Scientist: A tryptophan sits on a strand of our target, an N-acetyltransferase from Edaphobacter, facing a two-helix minibinder.

The target is: MTKDEMETLIKTKTRNKVRIRHLEQREGDSVAFLSYSIDDPNKMTIWHTEVPLSLQHMGIGGKLVEEAVQMAARDSSYLRIVCPFAKEHLASHPELRDRYAVQLQ

The starting binder is: SPAEEAEARDMRTLRRLAAALFRLIDRFDRIERQLRRGGLGAAERDRLDREQYRVHVAMLRLERRIEAVLARLRAQ

Predicted structure:
């Protein structure tokens, strides 16, 4: 199997399972992100939040979680939260659930 | 040649990493199917969520490593 064939196989296998998407916050060459999926139907899952060391202590992780919550609210999706950071952030900021009327799973 | 040997090593690494990634994808999907079937108590759902999270993070790590290997192969 050639490198091109292997690359194609990898992309095919990863694309066909769960459509993982990213919300990103960029500062120079550093990128923080939150991974999520839009699930069937009217369900959004927050998977992981990653903030590189250079961007830590700037509140960026919390902003990414808030953006995901706003997206779920706009789409009237209920929110499944797998990401430990996002769980803790919402637990310590209950006003986000109230402000956006988000249903949790 | 040294270049051919390096490429062969990178292809072996790529095959090993891809196999590991495909096993994680299968595990991720099995957990997803269990969750979709329903009928789970809160404790079991929480356990599956935590396991699926760990699988997701492991998949992200493997994808980064695979991309690094692919980038080396493209540069050759």
């Amino acid at each position: 199997m050639t490198k091109d064939e292997m690359e194609t196989l990898i992309k095919t296998k990863t694309r066909n399972k769960v459509r993982i998407r990213h919300l990103e916050q960029r500062e120079g060459d550093s990128v923080a992100f939150l991974s999520y999926s839009i699930d069937d139907p009217n369900k959004m899952t927050i998977w992981h939040t990653e903030v590189p060391l250079s961007l830590q202590h700037m509140g960026i992780g919390g902003k990414l979680v808030e953006e995901a919550v706003q997206m779920a609210a706009r789409d009237s999706s209920y929110l499944r939260i797998v990401c430990p950071f996002a769980k803790e952030h919402l637990a310590s900021h209950p006003e986000l659930r109230d402000r956006y009327a988000v249903q949790l799973q | 040649s040294p270049a051919e040997e390096a490429e062969a090593r990178d292809m072996r690494t790529l095959r090993r990493l891809a196999a590991a990634l495909f096993r994680l994808i299968d595990r991720f999907d099995r957990i997803e199917r269990q969750l979709r079937r329903g009928g789970l108590g809160a404790a079991e759902r929480d356990r599956l969520d935590r396991e699926q999270y760990r699988v997701h993070v492991a998949m992200l790590r493997l994808e980064r490593r695979i991309e690094a290997v692919l980038a080396r192969l493209r540069a050759q």

Colleague: That is the target's Trp47. All structures and outcomes here come from computation, with no affinity measured.

Scientist: The start is our working design. What does changing its alanine 6 to glutamine do?

Colleague: The score is essentially unchanged. Neither side chain keeps hold of the target from this spot on helix 1.

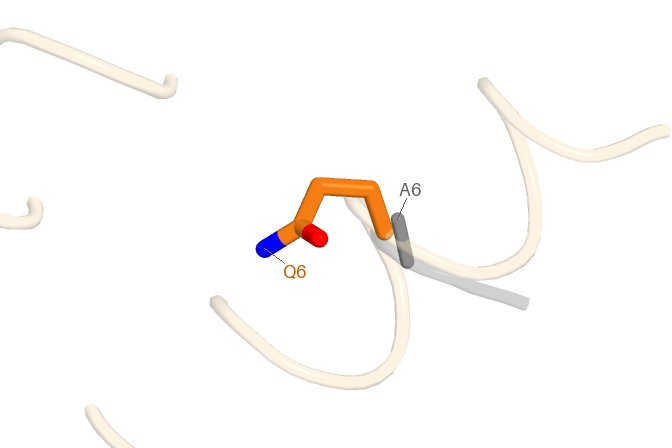
Alanine 6 to glutamine, with old side chains gray, new ones orange and target residues blue, though none is close enough here. Dashes in these pictures mark polar contacts in a single prediction; some don't hold up in repeat predictions, and the text doesn't count them.

Scientist: And leucine 14 to asparagine, arginine 15 to threonine, leucine 21 to glutamate and leucine 60 to alanine?

Colleague: This mutant is predicted to destabilize the complex greatly. The pose shifts, positions 14 and 15 leave the target's Met6, and position 60 leaves its His48. Glu21 gains a salt bridge to target Lys13, apparently too little to repay the lost packing.

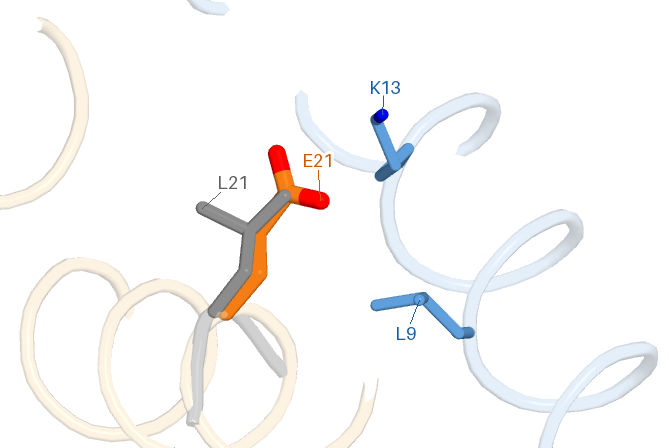
Leucine 21 to glutamate near target Leu9 and Lys13, with the old binder overlaid on the new pose.

Scientist: Phenylalanine 22 to leucine, phenylalanine 28 to tyrosine, arginine 45 to lysine and arginine 64 to leucine?

Colleague: Far inferior by the score. Phe22, on helix 1, covers the target's Leu9, Ile10 and Lys13, whereas the smaller leucine reaches only Lys13. Tyr28 preserves the old packing, but Leu64 cannot pair with target Glu50. Several losses may contribute.

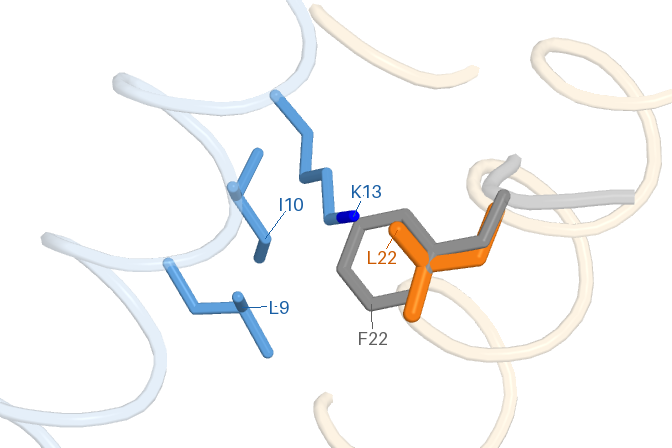
Phenylalanine 22 to leucine beside target Leu9, Ile10 and Lys13.

Scientist: Leucine 21 to alanine, glutamate 32 to methionine, histidine 56 to aspartate and leucine 60 to tyrosine?

Colleague: A large destabilization is predicted. On helix 2, aspartate loses His56's packing against target Trp47 and its hydrogen bond to Ser35. Neutral Met32 gives up the salt bridge to target Arg80. Tyr60 finds the target's His22, Glu24 and Phe33, but in a shifted pose.

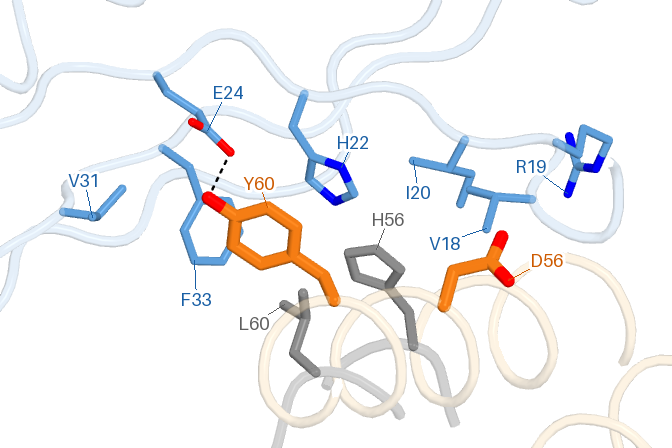
Histidine 56 to aspartate and leucine 60 to tyrosine near target Ile20, His22, Glu24 and Phe33.

Scientist: Phenylalanine 22 to methionine, aspartate 29 to glutamine and leucine 60 to glutamine?

Colleague: That one is inferior by the score. Like leucine, Met22 touches only target Lys13, suggesting that the broad ring covers this helix better. Gln29 trades a salt bridge with target Lys17 for a hydrogen bond to its backbone, and position 60 moves from target His48 to Phe33.

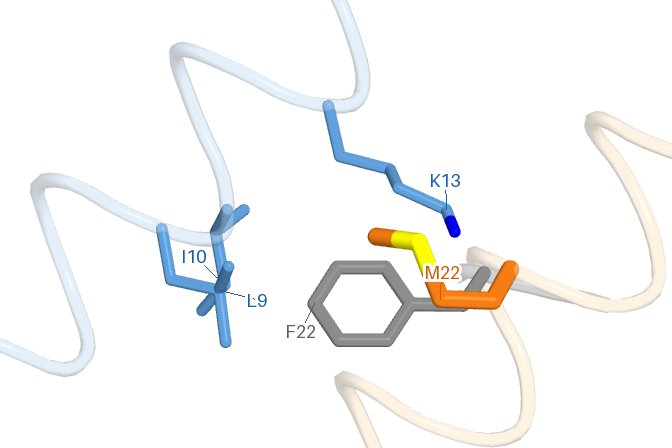
Phenylalanine 22 to methionine beside target Leu9, Ile10 and Lys13.

Scientist: Tyrosine 53 to serine, glutamate 63 to threonine and leucine 70 to valine, all on helix 2?

Colleague: They are predicted to destabilize the complex severely. Tyr53 lies against the target's Trp47, His48, Val82, Cys83 and Pro84, and hydrogen-bonds to His48. Serine retains only Val82, probably because it is so short. Contacts change little at the other two positions.

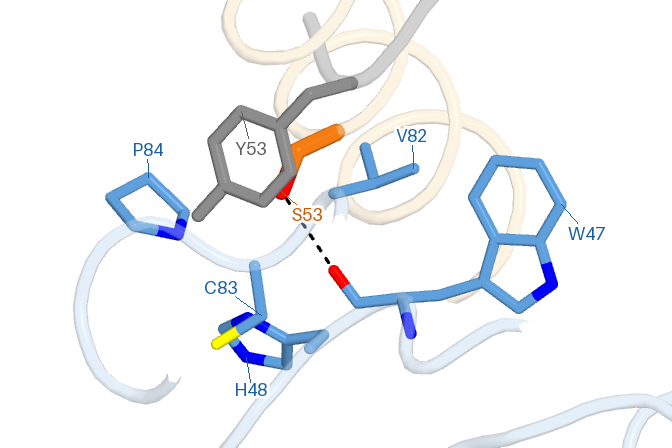
Tyrosine 53 to serine among target Trp47, His48, Val82, Cys83 and Pro84.

Scientist: Isoleucine 25 to glutamate alone?

Colleague: It is predicted to stabilize the complex, and becomes the working design. Isoleucine rests on target Lys13 and Lys17, glutamate only on Lys17. An acid plausibly suits these positive neighbours, although no salt bridge appears to confirm that explanation.

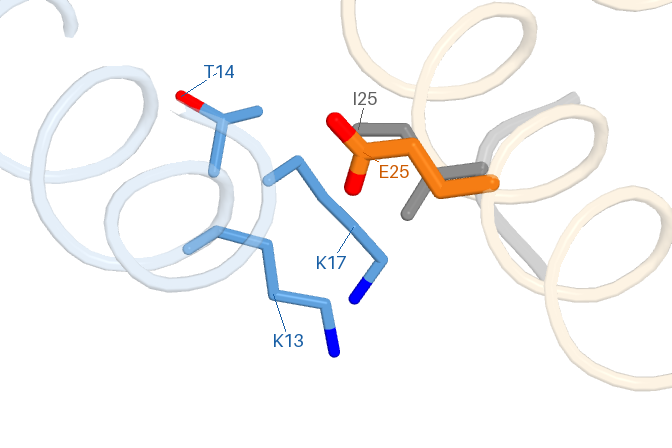
Isoleucine 25 to glutamate near target Lys13, Thr14 and Lys17.

Scientist: Then alanine 18 to tryptophan, glutamate 25 to aspartate and aspartate 46 to serine?

Colleague: By the score, this is inferior. Yet Asp25 forms salt bridges with both target lysines, and Trp18 spreads over the target's Met6, Leu9, Ile10 and Lys13. The binder's Phe22 loses Ile10, perhaps through crowding, and position 46 loses a faint touch on target Lys87. More contacts need not mean a better fit.

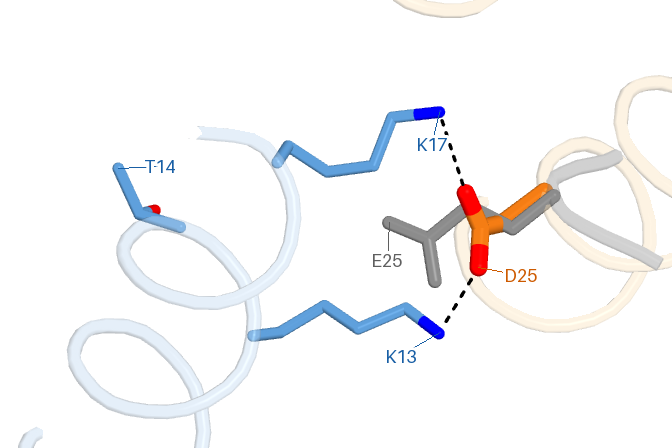
Glutamate 25 to aspartate near target Lys13, Thr14 and Lys17.

Scientist: Arginine 74 to serine?

Colleague: The score holds about level, so Arg74 stays. Near the end of helix 2, a salt bridge with target Glu7 gives way to a hydrogen bond with target Lys3, suggesting that the bridge is dispensable.

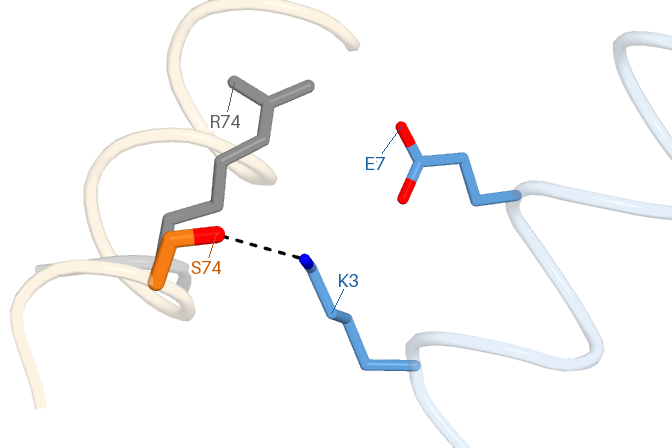
Arginine 74 to serine near target Lys3 and Glu7.

Scientist: Glutamate 25 to isoleucine, alanine 58 to arginine and methionine 59 to lysine?

Colleague: The prediction is a destabilized complex. Ile25 lies on target Lys13 and Thr14 instead of Lys17, while positions 58 and 59 make no lasting contact before or after. That fits a preference for glutamate at 25, without isolating it.

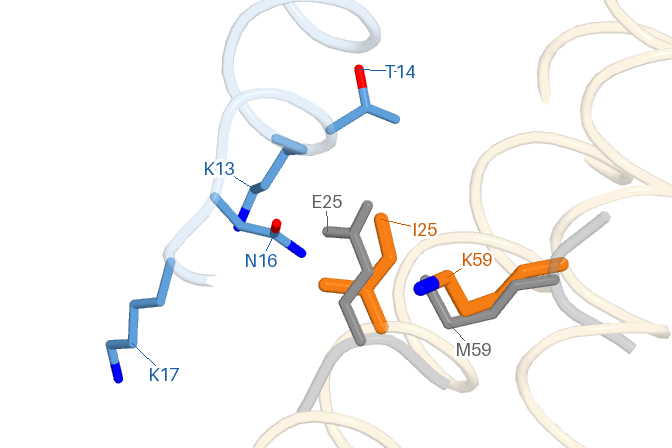
Glutamate 25 to isoleucine and methionine 59 to lysine near target Lys13, Thr14, Asn16 and Lys17.

Scientist: Alanine 18 to asparagine?

Colleague: It is neither superior nor inferior by the score, and alanine remains. Asparagine only grazes target Ile10, where alanine sits snugly, and the binder's Phe22 loses Ile10 and Lys13. The contacts do not explain this tolerance, and it cautions against blaming Phe22's lost packing for other results.

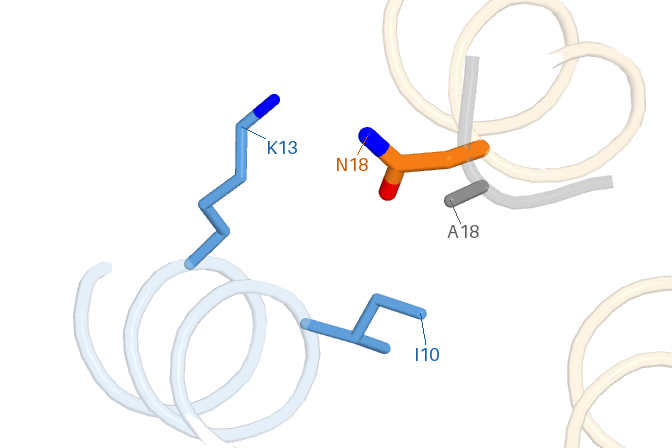
Alanine 18 to asparagine beside target Ile10 and Lys13.

Scientist: Leucine 21 to glutamate, phenylalanine 22 to glutamine, valine 57 to histidine and leucine 73 to glutamate?

Colleague: The mutant is far inferior by the score, and its placement is too uncertain to read contacts from. Four hydrophobic side chains turn polar, including those meeting the target's Ile10, His48 and Lys3, which may leave too little greasy surface to seat the binder.

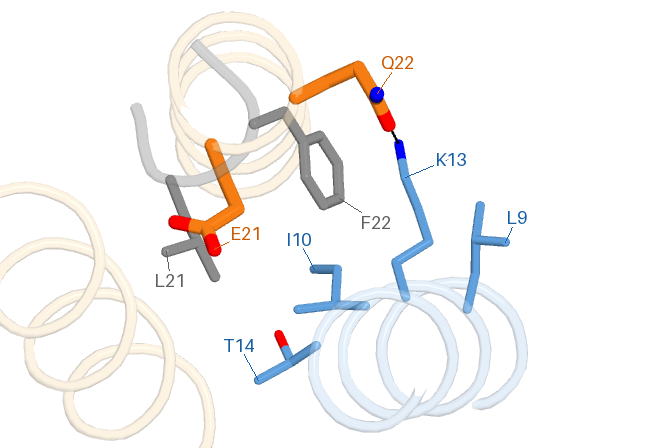
Phenylalanine 22 to glutamine and leucine 21 to glutamate, with target Leu9, Ile10, Lys13 and Thr14.

Scientist: Phenylalanine 28 to tryptophan, arginine 36 to tyrosine and tyrosine 53 to methionine?

Colleague: Together they are predicted to destabilize the complex sharply. Trp28 still meets target Trp47, but Met53 cannot keep tyrosine's hydrogen bond to target His48. Salt bridges from binder positions 36 and 32 to the target's Asp40 and Arg80 also vanish.

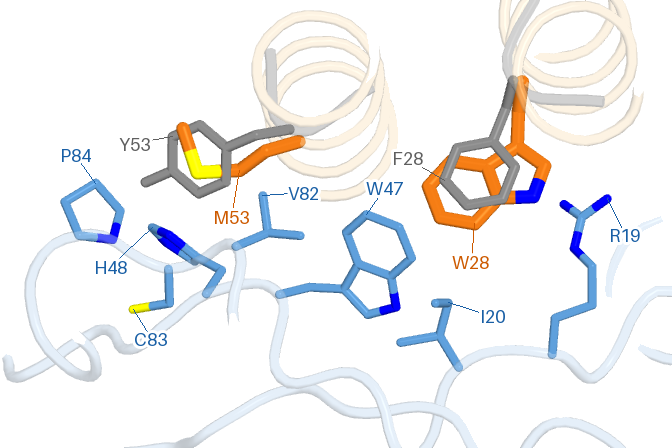
Tyrosine 53 to methionine and phenylalanine 28 to tryptophan around target Trp47, His48, Val82 and Pro84.

Scientist: Arginine 15 to tryptophan, alanine 18 to phenylalanine, glutamate 32 to leucine and leucine 70 to glutamate?

Colleague: The score marks this as greatly inferior. Leu32 cannot pair with target Arg80, and Glu70 puts a negative charge beside target Glu7, where leucine had rested. The new rings reach the target's Met1, Met6 and Ile10, but the binder's Leu14 and Leu73 lose their packing.

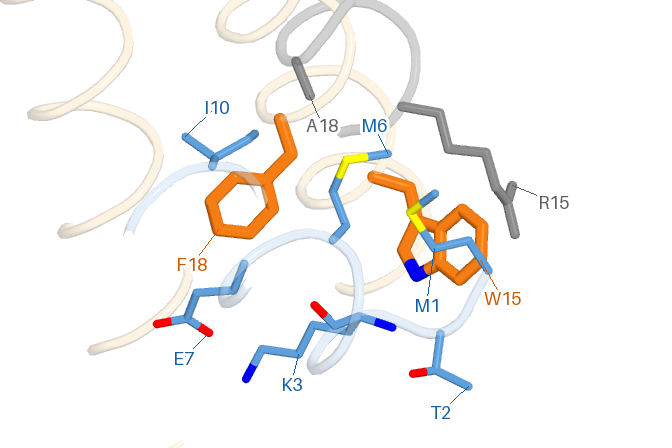
Alanine 18 to phenylalanine and arginine 15 to tryptophan near target Met1, Met6 and Ile10.

Scientist: Arginine 36 to serine, glutamine 52 to isoleucine, tyrosine 53 to glutamate and methionine 59 to lysine?

Colleague: This set is superior by the score, so all four enter the working design. Glu53 covers less surface than tyrosine but keeps the hydrogen bond to target His48, which serine and methionine lack, so that bond may matter more than the ring. Ile52 stays against target Trp47, though its hydrogen bond to Arg80 goes, as does position 36's bridge to Asp40. The binder's Asp46 and Asp49 now pair with target Lys87, and Arg61 replaces Arg64 at target Glu50. No single substitution can take the credit.

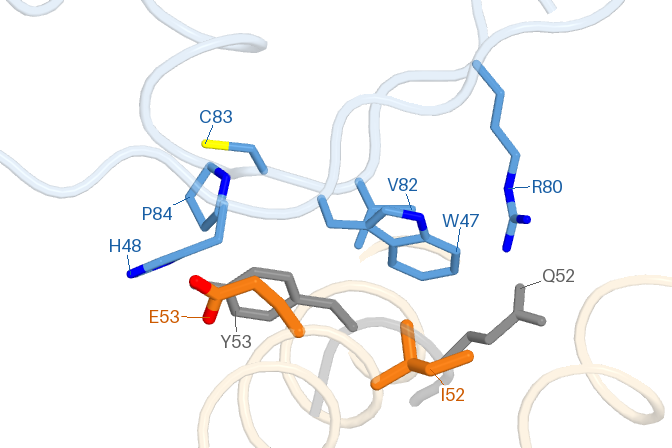
Tyrosine 53 to glutamate and glutamine 52 to isoleucine near target Trp47, His48, Arg80, Val82 and Pro84.

Scientist: Alanine 6 to glutamate, methionine 11 to arginine and alanine 68 to arginine?

Colleague: Predicted stability is about the same, so none is adopted. Met11 lies against target Lys3, whereas arginine merely brushes Lys3 and Met1. Positions 6 and 68 stay clear of the target.

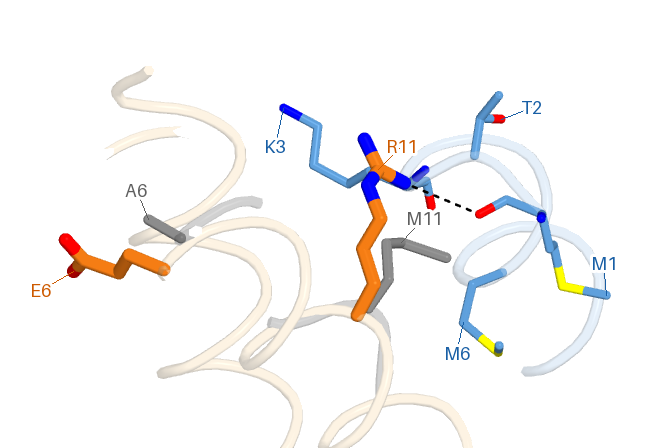
Methionine 11 to arginine and alanine 6 to glutamate near target Met1 and Lys3.

Scientist: Methionine 11 to arginine, glycine 41 to serine and alanine 68 to arginine?

Colleague: These are predicted to stabilize the complex and are carried forward. The pose shifts: the binder's Leu14 gains target Met1 and Leu9, Arg15 moves from Met6 to Met1, and Ala18 and Phe22 leave Ile10. Compared with the previous mutant, this one has Ser41 and keeps Ala6. Serine might restrain the loop between the helices, but neither position touches the target, so the cause is uncertain.

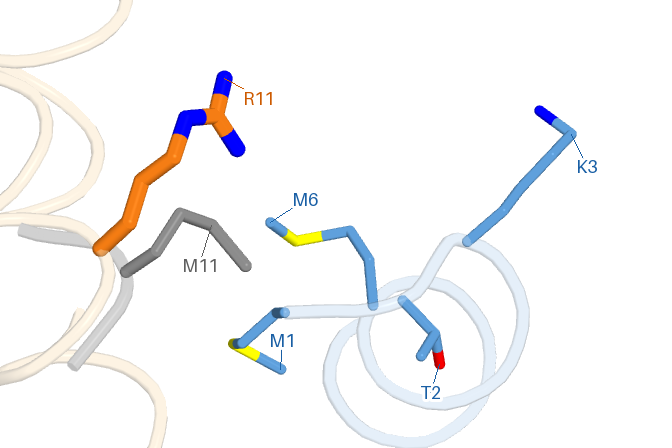
Methionine 11 to arginine near target Met1, Lys3 and Met6.

Scientist: Which design is best overall?

Colleague: That last mutant, far superior to the start by the score, with a confidently predicted interface: SPAEEAEARDRRTLRRLAAALFRLEDRFDRIERQLSRGGLSAAERDRLDREIERVHVAKLRLERRIERVLARLRAQ

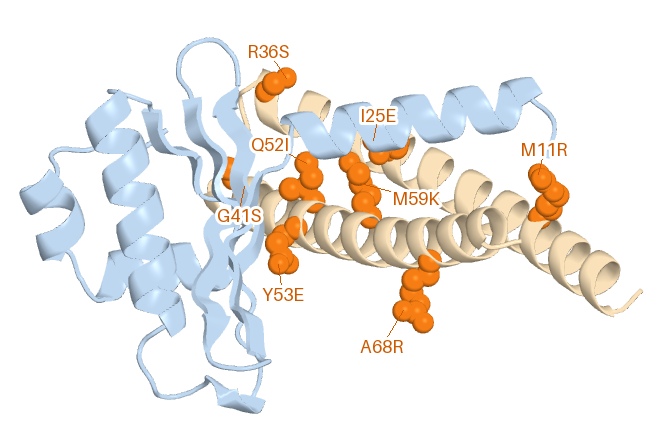
The final complex, target pale blue and binder pale orange, with side chains that differ from the start as orange spheres.

Scientist: So what does this target want?

Colleague: The predictions favor hydrophobic side chains at binder positions 14 and 22, against the target's Met6 and Leu9, and Phe28, Ile52 and His56 around its Trp47. Target His48 appears to want a hydrogen-bond partner long enough to reach from position 53, with Val57 packed alongside.

Around that packing, they favor complementary charges. In the final model, binder Glu25 pairs with target Arg15, Glu32 with Arg19 and Arg80, Asp46 and Asp49 with Lys87, Glu67 with Lys13, and Arg61 with Glu50.

They disfavor making several packing residues polar, removing the acid at 32, adding bulky rings at 18 and placing an acid beside target Glu7, though each of those warnings comes from combined substitutions.